Engineer: This site on an NADPH-dependent FMN reductase-like domain-containing protein asks a binder to satisfy a strand's backbone hydrogen bonds and cover a nonpolar patch surrounded by charges.

The target is: MAFGKSSTKSVAVIISSVRPGRNGPKVAGFIIDTLKKTLPQDVSLKIVDVAEWKLPTFEQAEIPFLIQSPELYSNELATRWSREIGSHDGFIFLVPEYNGSYAGSLKNAFDYLYHEWSGKPAMIVNYGGRPVEMLYGGKHFTDILSQLQMKLPSILPKISIATMDREKTAAGQELVFYEKSVEEQVRSDISNAWEDILKNLQVSSVSPASA

The starting 64-residue minibinder is: GKITAIVEVSYSPDIDYDKILEELKISDNPEIKKDIKSILKSIIAEDITLLVYKIDGDIYIKRK

Predicted complex (target, then binder):
Amino acid sequence: MAFGKSSTKSVAVIISSVRPGRNGPKVAGFIIDTLKKTLPQDVSLKIVDVAEWKLPTFEQAEIPFLIQSPELYSNELATRWSREIGSHDGFIFLVPEYNGSYAGSLKNAFDYLYHEWSGKPAMIVNYGGRPVEMLYGGKHFTDILSQLQMKLPSILPKISIATMDREKTAAGQELVFYEKSVEEQVRSDISNAWEDILKNLQVSSVSPASA
Amino acid sequence: GKITAIVEVSYSPDIDYDKILEELKISDNPEIKKDIKSILKSIIAEDITLLVYKIDGDIYIKRK
């Protein structure tokens, strides 16, 4: 199979946590598992792991809005990050919650750029240790994405780590929910948000019907 | 970009995740291997075949 640029869309699955022992990769696996049967033939998902990028705190002299091309960033790492994000047609942000909001590592990675994000479809999956009604970081990050005119779904999926079987999750390297009904609701929310992403990607019209 | 590895993944009872990681030329870093293996374990199923491939060192996932 060949990957033609004009016929294939790329969506980044952004793992934004950087701490040891993080759940980000397991959340990514859960999301991709949920979406795999609705993934159009002309859409690929790319894993973008912020921890591997090791982005220092944003330090450029110019604000991101004023930087119009990758070559204008102050260093090679920033240029590579610009090209990475610029190459994607849409985004799935995995948003861990620390101290009542999204992680600083996510904001830092986001702050590097403006035009590479602007106007593109994006969805958020917010997760953390508190009950879902006490997870606020996804909503806070939605407000930020809106300022860059990103196209957002109406659904904001949330995952409470408190609903996980911690022993089985740790042992199996996958998210294991205590209750199947909770797992099914989270998968439904993710799928519904993804349908909105697909509409905005202008991709193949062949998509599975969903409720 | 140039594809440097392609692996078709679908479930089998004797699936060898370490062999899949080797075919994808995943980093020798144990944390990276653990994270990618976690993703693979979550997404592999009998009723779907996925393509996992590398372009310029980056990992992509696509439905076959």
């Amino acid at each position: 199979m060949a990957f033609g640029k004009s016929s294939t869309k790329s969506v980044a699955v952004i793992i934004s946590s950087v701490r040891p022992g993080r759940n980000g990769p397991k959340v990514a696996g859960f999301i991709i598992d949920t979406l795999k049967k609705t993934l159009p033939q002309d859409v690929s998902l790319k894993i973008v792991d912020v921890a591997e990028w090791k982005l220092p705190t944003f330090e450029q002299a110019e604000i991101p809005f004023l930087i119009q091309s990758p070559e204008l960033y102050s260093n090679e790492l920033a240029t590579r990050w610009s090209r990475e994000i610029g190459s994607h047609d849409g985004f799935i942000f995995l948003v861990p919650e620390y101290n009542g909001s999204y992680a600083g590592s996510l904001k830092n990675a986001f702050d590097y750029l403006y035009h590479e994000w602007s106007g593109k479809p994006a969805m958020i999956v917010n997760y953390g240790g508190r009950p879902v009604e006490m997870l606020y970081g996804g909503k806070h990050f939605t407000d930020i994405l809106s300022q860059l005119q990103m196209k957002l779904p109406s659904i904001l999926p949330k995952i409470s780590i408190a609903t996980m079987d911690r022993e089985k999750t740790a042992a199996g390297q996958e998210l294991v929910f205590y209750e199947k009904s909770v797992e099914e609701q989270v998968r439904s929310d993710i799928s519904n948000a993804w349908e909105d992403i697909l509409k905005n990607l202008q991709v193949s019209s062949v998509s599975p019907a969903s409720a | 970009g140039k594809i440097t590895a392609i692996v078709e993944v679908s479930y089998s009872p004797d699936i060898d995740y370490d062999k899949i990681l080797e075919e994808l030329k995943i980093s020798d870093n144990p944390e990276i291997k653990k994270d990618i293996k976690s993703i693979l374990k979550s997404i592999i199923a009998e009723d779907i075949t996925l393509l996992v491939y590398k372009i310029d060192g980056d990992i992509y996932i696509k439905r076959k």

How do they meet?

Analyst: All structures and binding effects here are predictions, presumably reasonable guesses rather than measurements. The binder's third strand pairs with target L45 and I47, while its second helix lies against the target helix bearing G29 and D33. This design begins as the current lead.

Engineer: What does D35L/D58F do?

Analyst: Predicted affinity falls. In the current lead, binder D35 on the second helix forms a salt bridge with target R22, though it also sits near target D49. Binder D58 on the third strand likewise pairs with target K46, near target E84. The mutant has no reliable placement. Losing the bridges may outweigh any relief of repulsion, but the mutations cannot be judged separately.

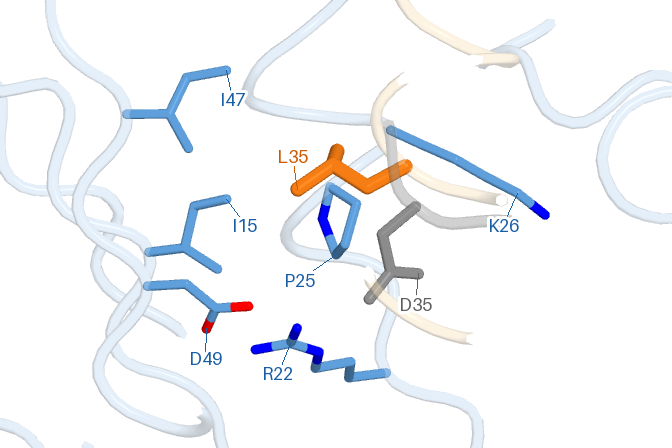
D35L is overlaid on the earlier pose, with the old side chain gray, the new one orange, and target residues including R22, P25 and D49 blue. Dashes in these pictures mark polar contacts in a single prediction; the discussion ignores those that don't recur across predictions.

Engineer: And I61L, in the third strand?

Analyst: It underperforms in silico. Binder I61 rests against target I32 and shares a backbone hydrogen bond with target L45. Leucine leaves the docking uncertain. It is equally nonpolar, so isoleucine's branching near the backbone, which suits strands, may be what matters.

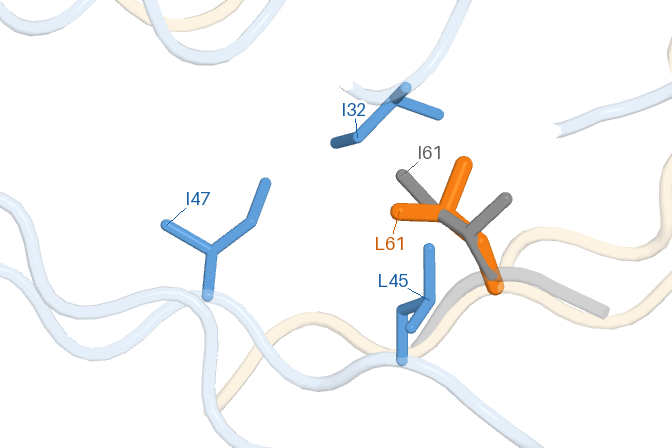
I61L is shown with target I32, L45 and I47.

Engineer: How about K62H, next door?

Analyst: That gives a predicted loss. Binder K62 donates a hydrogen bond to the backbone of target Q41. Histidine is shorter and mostly neutral, so it may not reproduce that bond, though its position is unresolved.

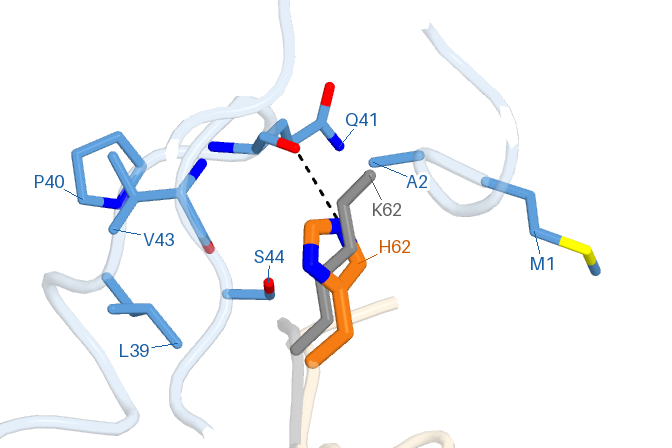
K62H appears near target Q41, V43 and S44.

Engineer: What happens with I48W?

Analyst: The predicted effect is negative. Binder I48, in a loop, lies against target K36 and K37, whose long carbon chains offer nonpolar surface. No convincing arrangement emerges with tryptophan, which may be too bulky there.

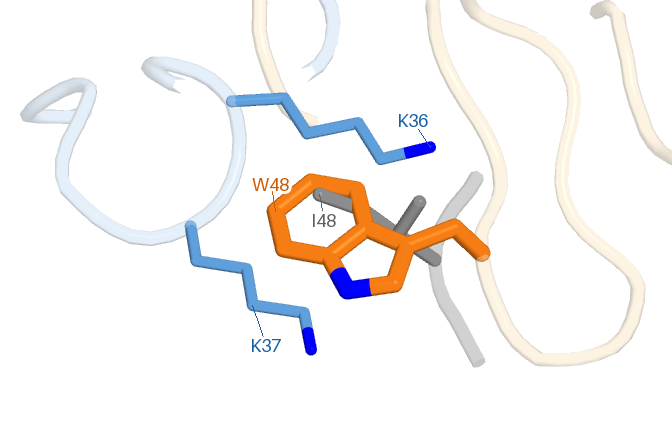
I48W is drawn beside target K36 and K37.

Engineer: Back in the third strand, what about K62T?

Analyst: It comes out behind in the prediction, without a settled binding mode. Like histidine, threonine lacks lysine's length and dependable charge, either of which could help in engaging the backbone of target Q41.

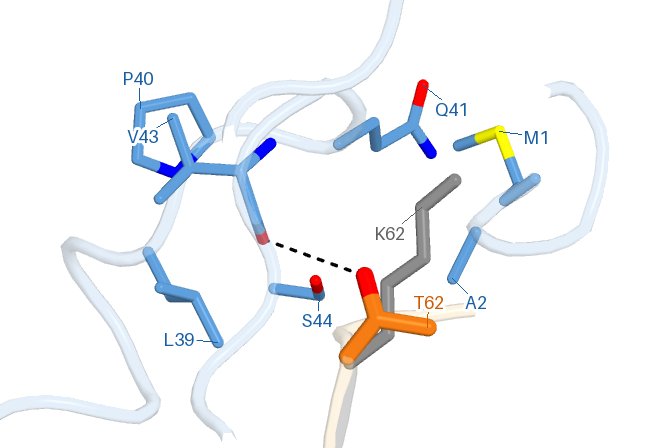
K62T is shown with target Q41, V43 and S44.

Engineer: How does D35I/I61W fare?

Analyst: Predicted affinity falls sharply, and the binder cannot be placed reliably. Isoleucine cannot form the salt bridge to target R22, and tryptophan may crowd target I32 beside the paired strands. Either or both could be responsible.

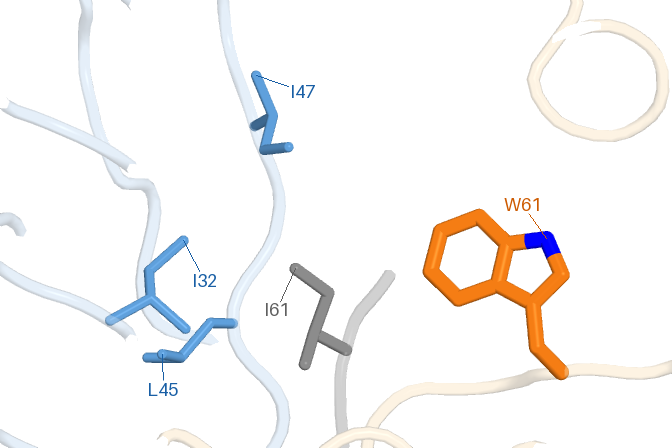
I61W is overlaid on the earlier pose, among target I32, L45 and I47.

Engineer: And S38I/R63Y?

Analyst: The predicted loss is large. Binder S38, on the helix, hydrogen-bonds to the backbone of target Q173. Binder R63, on the third strand, bonds to the backbone of target K37 and touches target L39. The mutant's geometry is uncertain, but removing serine's hydroxyl and replacing flexible arginine with a ring plausibly disrupts those bonds.

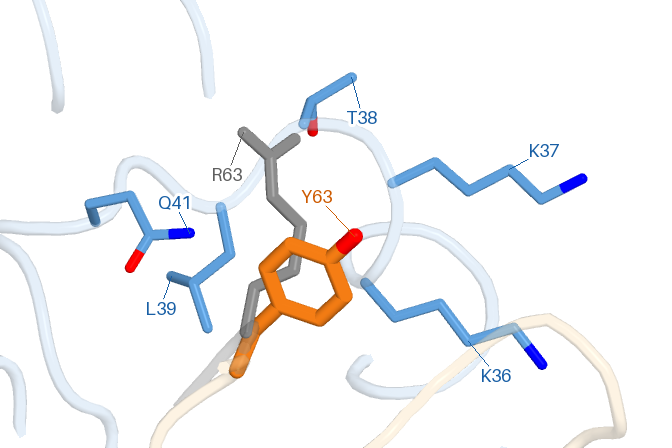
R63Y appears beside target K36, K37 and L39.

Engineer: What comes of I48L/Y60I?

Analyst: It underperforms in silico, with no trustworthy pose. Leucine reshapes the loop side chain that meets target K36 and K37, while isoleucine removes the third-strand ring lying against target K46. Both stay nonpolar, which suggests that shape matters at one or both positions.

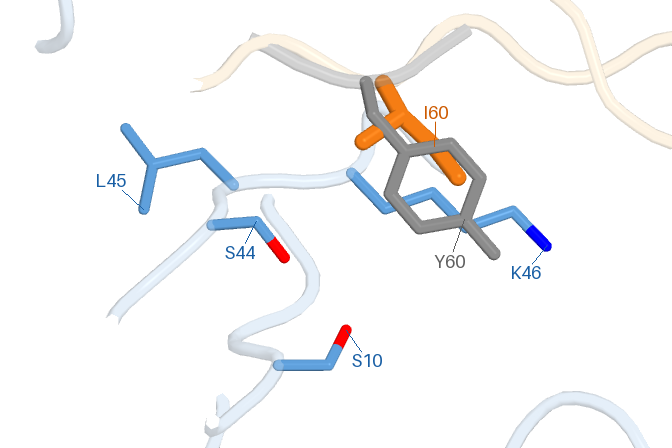
Y60I is drawn with target S10, S44, L45 and K46.

Engineer: What about K41T, on the second helix?

Analyst: Predicted affinity is essentially unchanged. Binder K41 only grazes target E174, whereas threonine nestles against target Q173 and E174. The added contact brings no evident benefit, so the starting design remains the current lead.

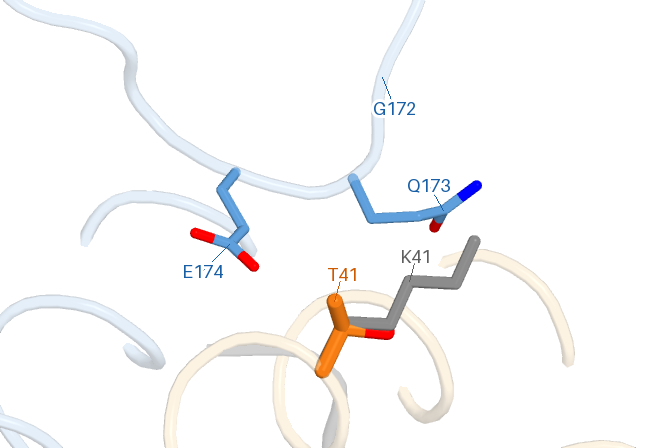
K41T is shown beside target G172, Q173 and E174.

Engineer: How does L51I/Y60W do?

Analyst: Predicted affinity rises sharply, making this the current lead. Binder Y60 lies against target K46, and the larger W60 also covers target S10 and S44. Elsewhere, binder Y53 gains a hydrogen bond to target S44, and binder I59 settles against target I47. Position 51, in the binder's second strand, has no consistent target contact with either residue. The broad indole is the likelier explanation, but L51I could contribute through the fold.

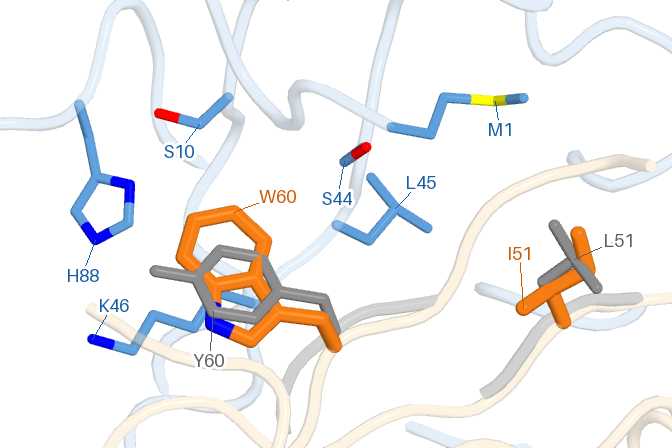
Y60W and L51I are shown with target residues including S10, S44 and K46.

Engineer: On that background, what does I59E/R63Y do?

Analyst: It comes out far behind in the prediction, with its docking unresolved. Binder I59 meets target I47 through both packing and a backbone hydrogen bond, so glutamate would bring charge into a nonpolar spot. R63Y may again forfeit the bond to the backbone of target K37, although its own cost is not isolated.

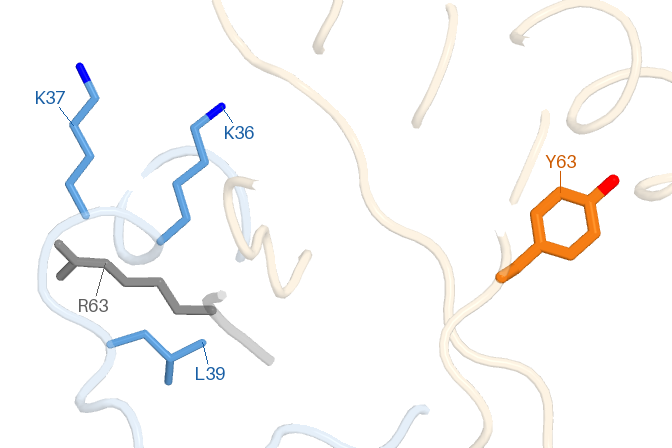
R63Y is overlaid on the earlier pose, near target K36, K37 and L39.

Engineer: And I3M/I39V?

Analyst: The predicted effect is strongly negative. Binder I3, in a loop near the amino terminus, touches target F3, and methionine does not hold that contact. On the helix, binder V39 still meets target G29 and also touches target I47. These modest changes do not readily explain so large a drop.

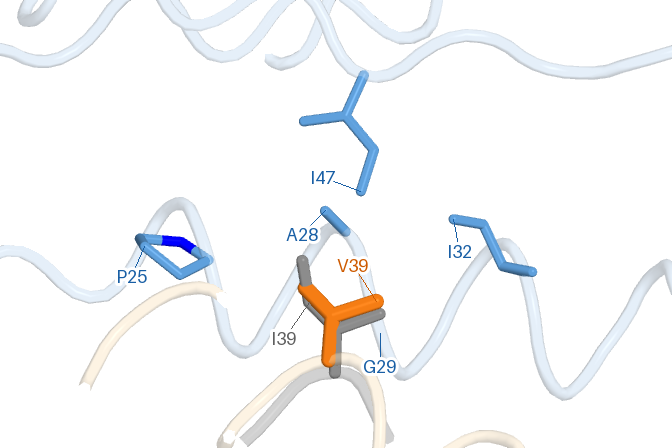
I39V appears among target A28, G29, I32 and I47.

Engineer: What is the outcome for I3H/D35G?

Analyst: A large predicted loss, with no dependable placement. Histidine puts a more polar group where binder I3 meets target F3. Glycine removes the side chain that pairs with target R22 and touches target P25, and may also loosen the binder's helix.

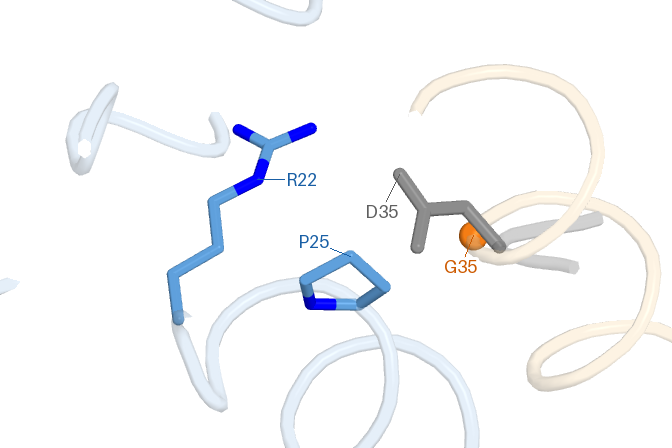
D35G is drawn with target R22 and P25.

Engineer: How about I55E, in the second strand?

Analyst: It outperforms the current lead in silico by a wide margin and replaces it. Binder I55 only brushes target F3, and glutamate has no consistent partner. Binder W60 now also touches target L45, while binder Y53 loses its hydrogen bond to target S44. The contacts leave the gain largely unexplained; perhaps this position is exposed and better suited to a charge.

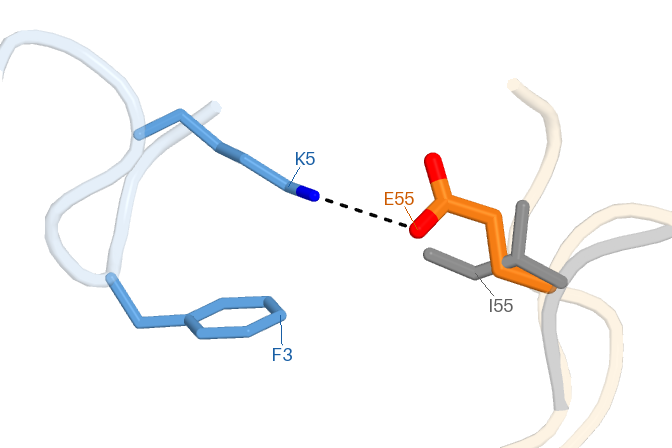
I55E is shown with target F3 and K5.

Engineer: What does adding K34M/A45K do?

Analyst: It yields a predicted gain and becomes the current lead. On the helix, binder M34 lies against target Q173, which lysine hardly reaches. In the following loop, binder A45 just skims target K36, whereas K45 hydrogen-bonds to it through the backbone and forms a salt bridge with target E174.

The neighbours adjust too. Binder E46 pairs with target K36, though it nears the like-charged target D33, and binder R63 gains a bond to that lysine's backbone. Binder I39, K41 and D47 lose contacts with target A28, E174 and K37, respectively. The exchange appears favorable, but neither mutation can take sole credit.

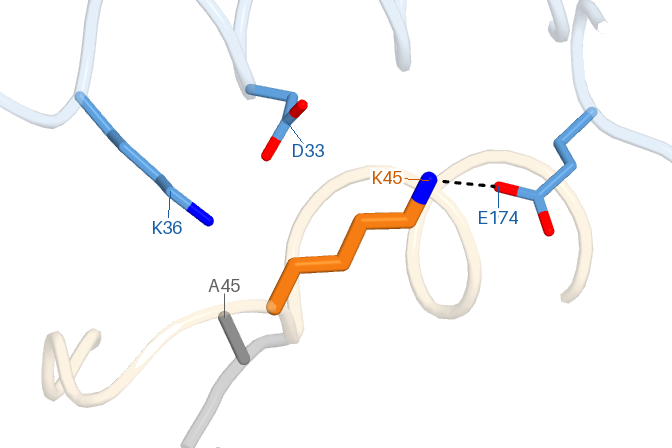
A45K appears with target D33, K36 and E174.

Engineer: And L50Q/D58Y?

Analyst: Predicted affinity falls steeply. Binder L50, in the second strand, rests on target K36, which glutamine scarcely contacts. Binder Y58 touches target K46 and W53 but gives up aspartate's salt bridge. Although binder I61 gains contact with target I47, binder I43 loses target G29, and binder K45 and I48 lose their hydrogen bond and packing, respectively, with target K36. Loosening around that lysine, the missing bridge, or both may explain the result.

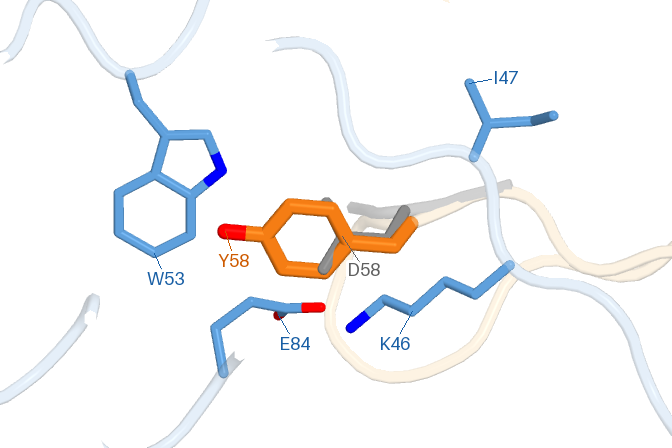
D58Y is drawn among target K46, W53 and E84.

Engineer: What happens with S10E/W60I?

Analyst: It underperforms heavily in silico. Binder position 10, in a loop, makes no lasting target contact either way. Binder I60 keeps target K46 but loses tryptophan's coverage of target S10, S44 and L45. Binder K45 and E46 also lose their bonds to target K36, while binder D47 regains its bridge to target K37. This fits a preference for a broad ring at position 60, though S10E may share the cost.

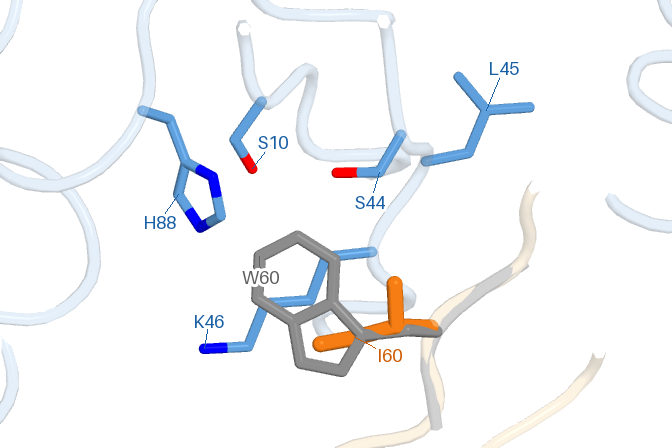
W60I is shown against target S10, S44, L45 and K46.

Engineer: Which design ranks highest overall?

Analyst: The one carrying K34M/A45K/L51I/I55E/Y60W comes out far ahead of the start in the prediction, with a confidently modelled interface.

Its sequence is: GKITAIVEVSYSPDIDYDKILEELKISDNPEIKMDIKSILKSIIKEDITLIVYKEDGDIWIKRK

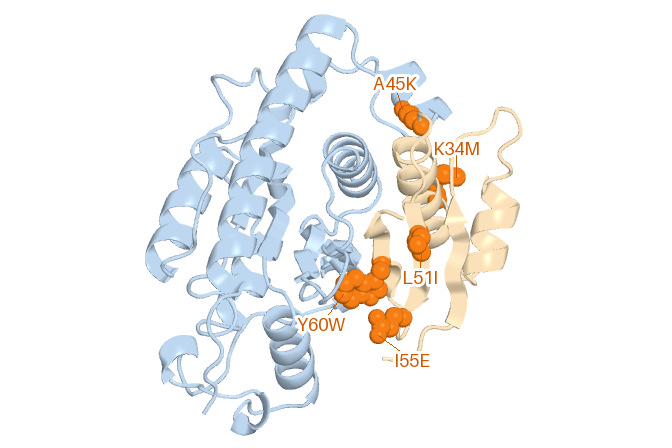
The whole final complex shows the target in pale blue and the binder in pale orange, with side chains that differ from the start as orange spheres.

Engineer: So what does this target want from a binder?

Analyst: The predictions favor a strand paired with target L45 and I47, with isoleucines at binder positions 59 and 61 and a tryptophan between them spanning target S10, S44 and K46. They favor long, basic side chains at binder 62 and 63, and aspartates at 35 and 58 facing target R22 and K46. Along the binder's helix, the preferred design sets M34 and S38 against target Q173, and nonpolar I39 and I43 over target G29. Binder I48 and L50 flank target K36, binder K45 reaches target E174, and binder position 55 does better as glutamate than isoleucine.

The predictions disfavor removing those aspartates, shrinking the ring at binder 60, adding bulk at 48, reshaping 61, or making 50 or 59 polar. Much of this rests on paired mutations, so the preferences at binder 48, 55, 61 and 62, each changed alone, have the most direct support.